The target is a non-specific serine/threonine protein kinase from Eumetazoa, possibly a single domain of it.

Target sequence: MNDTSMGEKPRSLRFTWSMKTTSSMDPPEMMDEIKKVLDLNSCDYEQRENFLLFCCHGNPADANHVQWEMEVCKLPRLSLNGVRFKRIAGTSINFKNIASKVANELKL

Starting nanobody, numbered sequentially like the target: QVQLQESGGGLVQAGGSLRLSCAASGSLGGFHFQTWYRQAPGKQREWVATMIAEEDPDYASSVEGRFTLSRDNAKNTVYLQMNSLKPEDTAVYYCNLKGFQRSYWGQGTQVTVSS

This is the structural model for those sequences.
């Protein structure tokens, strides 16, 4: 069964101290804000699950190409939601540059 | 402007195979994502498989090991080989090319897997 209805709720994370951003905003609204900020920063993204985006920035042929995940997760210990960033490809410096810009611009 | 045409869908018995094709009217270059999605009646559209640029493909866990994504640059075509098909794979399959704030979709091709 390829049922994605389980994505109506974000998964919970047990390790909340590593999250970059937190919010009491509902997860669907957080996803909309993330997409807005990604669009404003010329990032492309692909929604892989209801609360998981695979993101890219830069030309794939260039050395500055970066790929990362953004996921809205529940943080039960804080009774909040958070946005998890995970670098998939590209240098740590290039990832930090675009991820920090996106994280700072999120209005969560 | 890129136009996409899916083909290869149809009715097949469980355990069978189909090969979907997505022919683009222009080069596949310049897109970050070459992706197949599917949507069953009454369900949300579901990601199936993606090739990022010319890297090895990523697959949804529900299809990994059974489906294979590939491309032919000379024909500007992306393929989805679907093996060991199950009734749960029944859906309209959509091809999508996305990159640099552009996104192009095909019309969809129906895949129906009977038990």
């Amino acid at each position: 069964m390829n049922d994605t209805s389980m994505g109506e709720k974000p998964r919970s994370l047990r390790f909340t101290w590593s999250m970059k951003t937190t919010s009491s905003m509902d997860p669907p609204e957080m996803m909309d804000e993330i997409k807005k900020v990604l669009d404003l920063n010329s990032c492309d993204y692909e929604q892989r699950e209801n609360f998981l985006l695979f993101c890219c920035h830069g030309n794939p042929a260039d050395a500055n190409h970066v790929q990362w995940e953004m996921e809205v997760c529940k943080l039960p210990r804080l009774s909040l939601n958070g946005v998890r960033f995970k670098r998939i490809a590209g240098t740590s410096i290039n990832f930090k540059n675009i991820a920090s810009k996106v994280a700072n611009e999120l209005k969560l | 402007q890129v136009q996409l045409q899916e083909s290869g869908g149809g009715l097949v018995q469980a355990g069978g195979s189909l090969r979907l094709s997505c022919a683009a009217s222009g080069s596949l270059g310049g897109f970050h994502f070459q992706t197949w999605y599917r949507q069953a009646p009454g369900k949300q559209r579901e990601w199936v498989a993606t090739m990022i640029a010319e890297e090895d493909p990523d697959y949804a866990s529900s299809v990994e090991g059974r489906f294979t994504l590939s491309r032919d640059n000379a024909k500007n075509t992306v393929y989805l080989q679907m093996n060991s098909l199950k009734p749960e794979d029944t859906a309209v399959y959509y091809c999508n090319l996305k990159g640099f704030q552009r996104s192009y979709w095909g019309q969809g091709t129906q895949v129906t897997v009977s038990s």

All structures and outcomes here are computed, with each design judged at its predicted interface rather than measured.

The first variant pairs D58S in CDR2 with K98T in CDR3. D58 forms a salt bridge with the target's R48, and K98 hydrogen-bonds to the backbone of the target's Y45. The variant scores about level with the starting design, which remains the parent. Both shorter side chains only graze the target, so those polar contacts appear dispensable here.

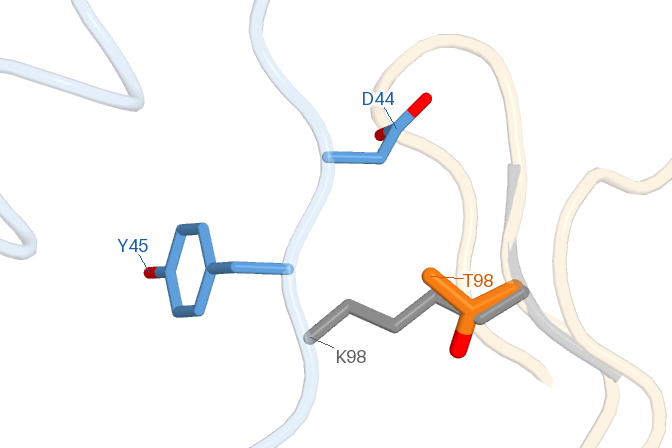
K98T beside the target's D44 and Y45, with the old side chain gray, the new one orange and target residues blue. In every panel, a dashed line is a polar contact in that particular model; the text counts only contacts that most of the models share.

Next, F33I in CDR1 comes with G99S in CDR3. F33 lies across the target's strand residues D44, Y45, E46, F54 and C56, while G99 just brushes D44. This variant is a much poorer predicted binder, with no reliable placement on the target. Losing the broad ring is a plausible cause, though the serine could also contribute.

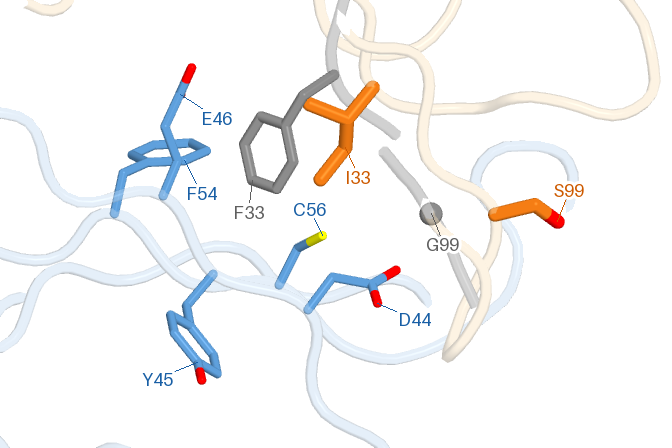
F33I and G99S with the target's D44, Y45, E46, F54 and C56.

F100G removes a CDR3 ring that rests on the target's G58, N59 and P60 loop, at a position whose backbone hydrogen-bonds to the target's D44. It scores below the parent. The backbone bond survives but the loop contacts vanish, suggesting that the ring supplies useful packing. Glycine may also loosen CDR3.

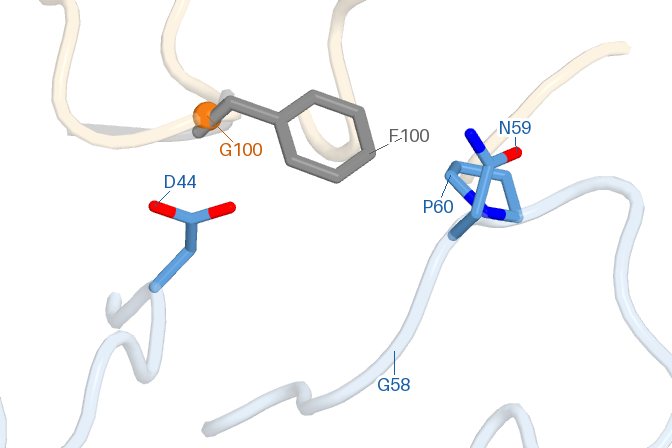
F100G with the target's D44, G58, N59 and P60.

H32R replaces a CDR1 histidine that sits against the target's D44, C56 and P60 and hydrogen-bonds to D44 and the G58 backbone. The variant falls far below the parent, and its pose is uncertain. Arginine looks like a natural partner for aspartate, and no dependable contacts explain why it fares badly in this parent.

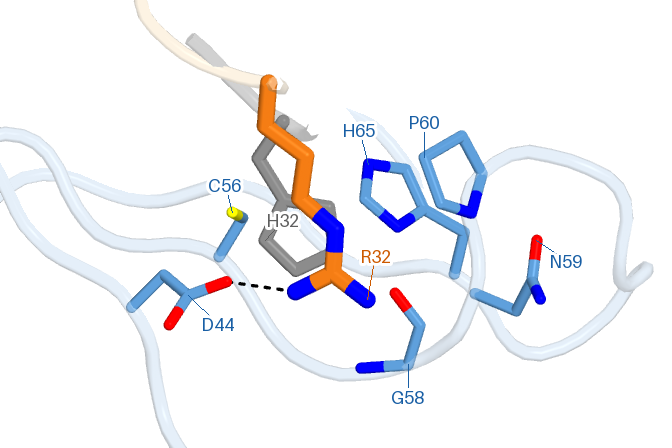
H32R near the target's D44, C56, G58 and P60.

In CDR2, T50S trims a methyl group from a threonine that packs against the target's E46 and hydrogen-bonds to it. The result is a better predicted binder and becomes the parent. Serine keeps the hydrogen bond without the packing. The hydroxyl is probably what counts, and may meet the carboxylate more easily on a smaller side chain.

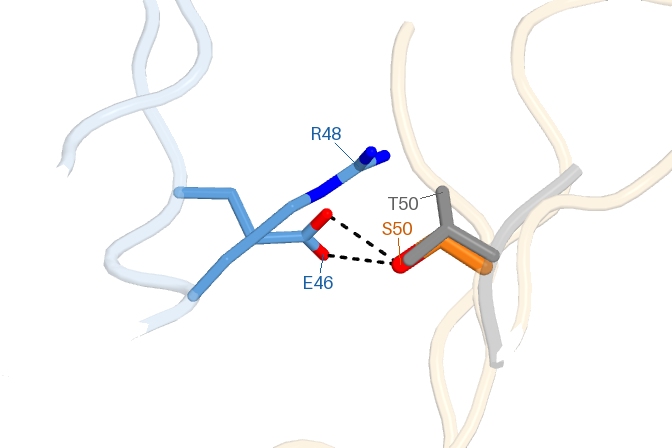
T50S beside the target's E46 and R48.

I52F puts a ring in place of the CDR2 isoleucine that leans on the target's F54. It scores far below the parent. No convincing complex emerges, perhaps because the larger, more rigid side chain cannot fit where isoleucine does.

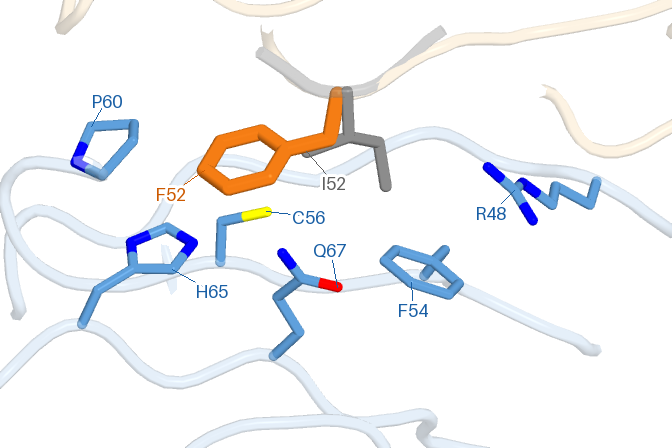
I52F laid onto the parent's pose, near the target's F54, C56 and Q67.

Q101N shortens a CDR3 glutamine that touches the target's S42 and bonds to D44 through its own backbone. The score is essentially unchanged, and the parent stays. Asparagine makes only glancing contact with D44, so the glutamine's contacts seem to add little.

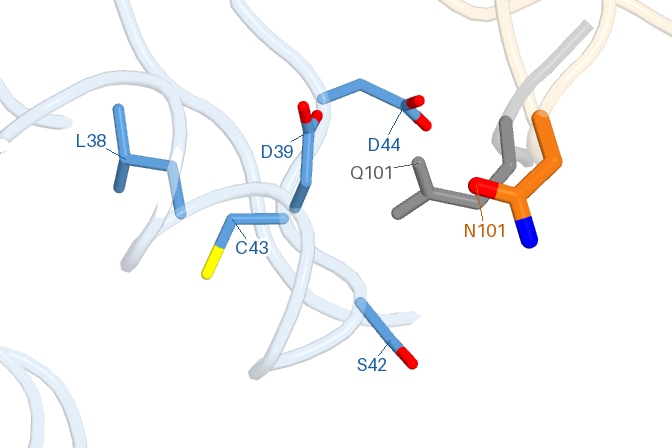
Q101N near the target's S42, C43 and D44.

D56Q changes a CDR2 aspartate that has no consistent contact with the target. This variant scores above the parent and takes its place. Q56 hydrogen-bonds to the target's Q67, while the binder's E55 gives up its own bond there. The neutral amide, able both to donate and to accept, may be the better partner, and shedding a negative charge could help near an acidic surface.

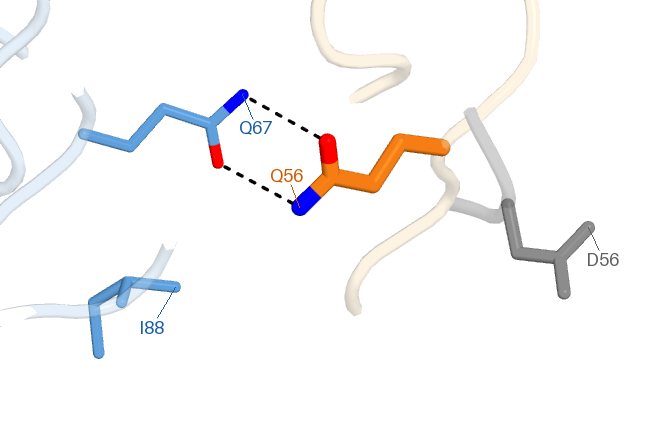
D56Q with the target's Q67 and I88.

S50Y swaps the serine bonded to the target's E46 for a much larger hydroxyl-bearing residue. The variant is a far poorer predicted binder and lacks a well-defined pose. Tyrosine probably crowds the site and carries its hydroxyl too far out.

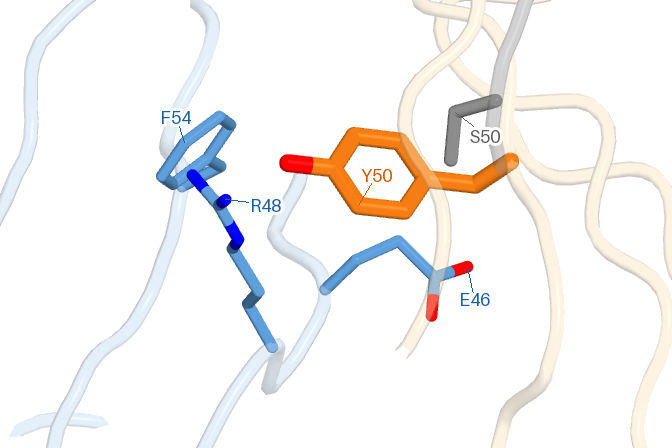
S50Y near the target's E46, R48 and F54.

H32L and D58W arrive together. H32 hydrogen-bonds to the target's D44 and G58 backbone, and the binder's D58 pairs with the target's R48. The combination scores well below the parent. Leucine keeps the packing but cannot make histidine's bonds, while tryptophan trades the salt bridge for contacts with the target's Q47 and R48. The binder's S50 and Q56 also lose their hydrogen bonds. New contacts elsewhere apparently fail to compensate, and neither substitution can be blamed alone.

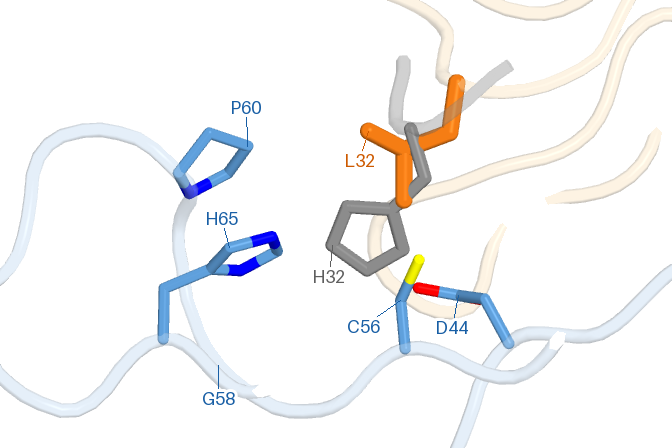
H32L with the target's D44, C56, G58 and P60.

F33W enlarges the ring that covers the target's D44, Y45, E46, F54 and C56. The score drops far below the parent's. Tryptophan retains those contacts, reaches the target's C55 and hydrogen-bonds to E46, but the binder's H32 loses its bond to D44 and Q56 its bond to Q67. The bigger ring seems to gain contact by displacing other parts of the interface.

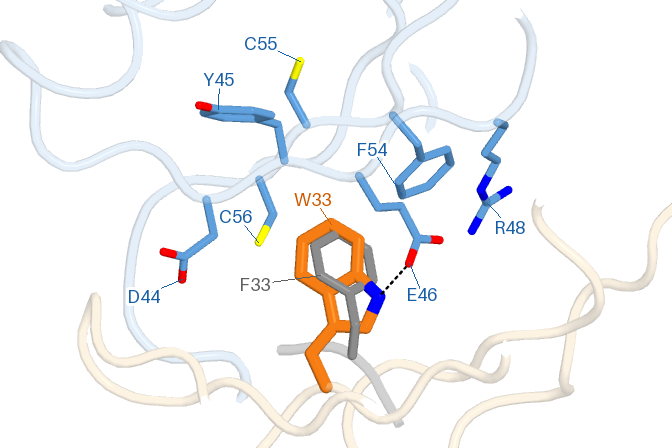
F33W against the target's D44, Y45, E46, F54, C55 and C56.

F33L puts a smaller, aliphatic side chain on the same patch of strands. It is a much poorer predicted binder, with no trustworthy pose. Hydrophobicity alone appears insufficient, and the flat shape of phenylalanine probably matters.

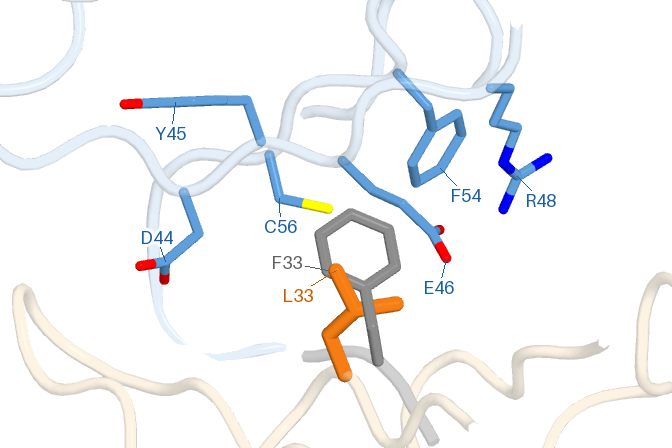
F33L near the target's D44, Y45, E46, F54 and C56.

H32R returns, now with R102Q in CDR3. H32 still bonds to the target's D44 and G58 backbone, whereas R102 makes no lasting contact. The variant scores above the parent and succeeds it. R32 forms a salt bridge with D44 and keeps the G58 bond, and Q102 stays clear of the target. The pose shifts: the binder's Y37 bonds to the backbone of the target's Q47, and F100 moves from the target's N59 toward D39.

The salt bridge is an appealing explanation, but H32R alone scored far below an earlier parent. The difference could come from R102Q, from the inherited T50S and D56Q, or from their combination.

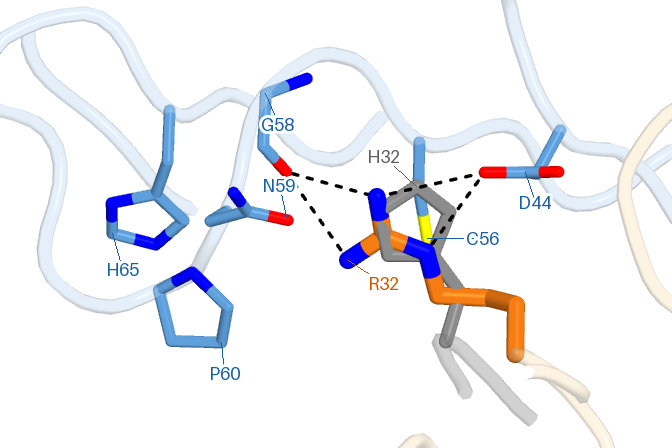
H32R with the target's D44, C56, G58 and P60.

F100H alters the ring that now rests on the target's D39 and S42, with its backbone bonded to D44. The variant scores on a par with the parent and is not carried forward. Histidine keeps the packing, though the backbone bond is lost. A polar ring seems to serve about as well on this polar patch.

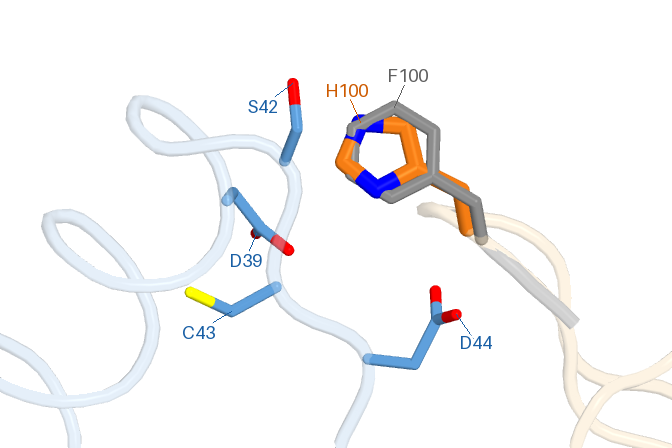
F100H beside the target's D39, S42 and D44.

Q101I replaces a glutamine that by now only skims the target's D39. It scores far below the parent and cannot be placed with confidence. Such slight contact does not explain the drop. Since asparagine was tolerated earlier, a branched, nonpolar residue may upset the shape of CDR3.

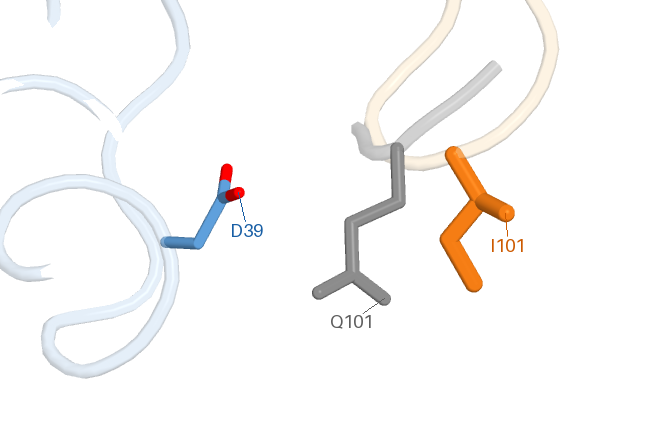
Q101I laid onto the parent's pose, near the target's D39.

S50M exchanges the hydroxyl bonded to the target's E46 for a long, nonpolar side chain. This is a far poorer predicted binder, and its position on the target is unresolved. Methionine cannot replace the hydrogen bond and, like tyrosine, is probably too large.

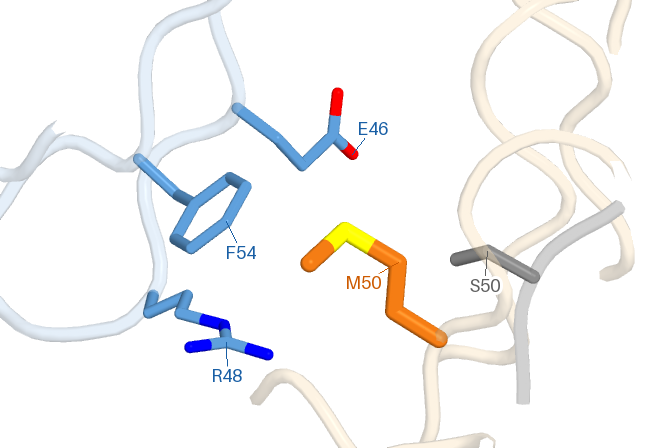
S50M near the target's E46, R48 and F54.

T35K in CDR1 is combined with D58A. T35 hydrogen-bonds to the target's E46, and D58 has its salt bridge to the target's R48. Together they score far below the parent, without a credible pose. The earlier tolerance of D58S points toward lysine, which may be too long despite its complementary charge, but the pairing leaves this unproven.

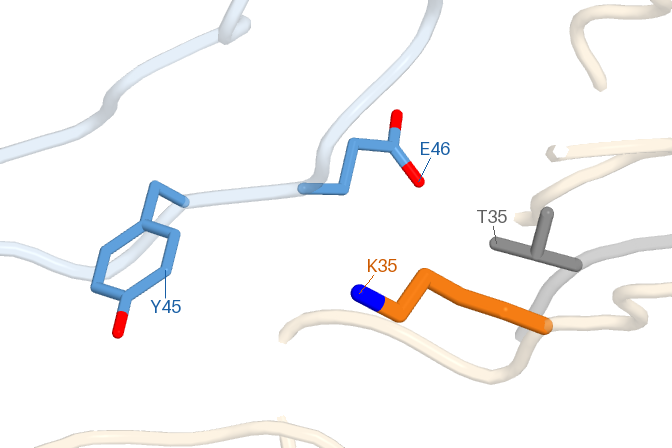
T35K near the target's Y45 and E46.

F33W is tried on the current parent, where F33 still spans the target's D44, Y45, E46, F54 and C56. Again it scores far below. Tryptophan adds its bond to E46, but the binder's R32 leaves the target's C56, and Y37 and Q56 lose their hydrogen bonds. As before, the extra bulk seems to disturb the surrounding fit.

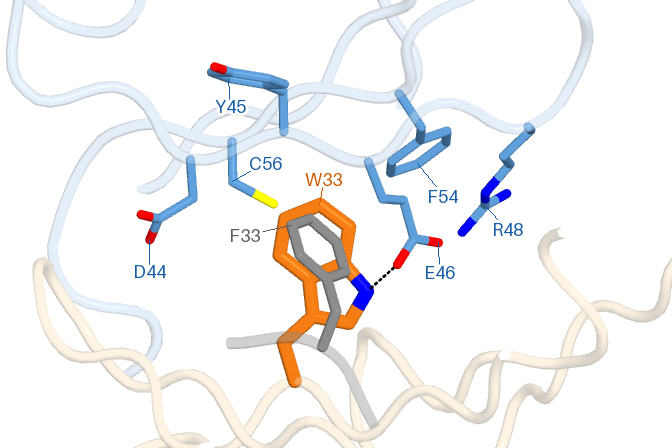
F33W against the target's D44, Y45, E46, F54 and C56.

F33T replaces that same ring with a small, polar side chain. The variant is a much poorer predicted binder, with no dependable pose. Threonine likely covers too little of the strand surface.

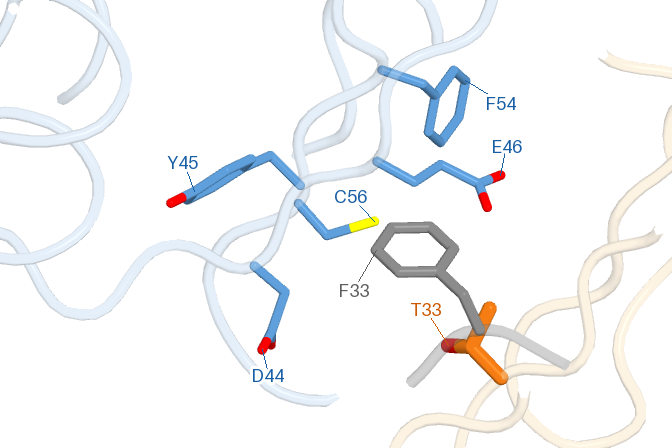
F33T laid onto the parent's pose, near the target's D44, Y45, E46, F54 and C56.

The best design overall carries H32R, T50S, D56Q and R102Q. It scores far above the starting nanobody and has a confidently predicted interface.

Final sequence: QVQLQESGGGLVQAGGSLRLSCAASGSLGGFRFQTWYRQAPGKQREWVASMIAEEQPDYASSVEGRFTLSRDNAKNTVYLQMNSLKPEDTAVYYCNLKGFQQSYWGQGTQVTVSS

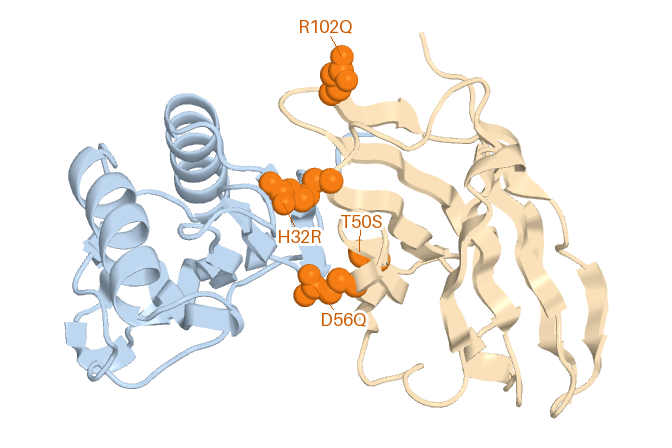
The final complex, with the target pale blue, the binder pale orange and side chains that differ from the start as orange spheres.

The predictions favor a close fit to the target's strand from D44 to R48 and to nearby F54 and C56. At the center they want phenylalanine at binder position 33, where larger and smaller replacements all score far lower. The target's E46 is best met by small hydroxyl residues, T35 and S50, and its F54 by the compact I52. Position 32 suits a hydrogen-bond donor toward the target's D44 and G58 backbone, with arginine favored only in the company of the other retained substitutions.

Around that core, the predictions favor glutamine at 56 for the target's Q67, a phenylalanine or histidine ring at 100, and an amide side chain at 101. Positions 58 and 98 tolerate small polar residues, at least in the starting design. They disfavor bulk at 50 and 52, glycine at 100, isoleucine at 101, and added contacts that come at the expense of hydrogen bonds elsewhere.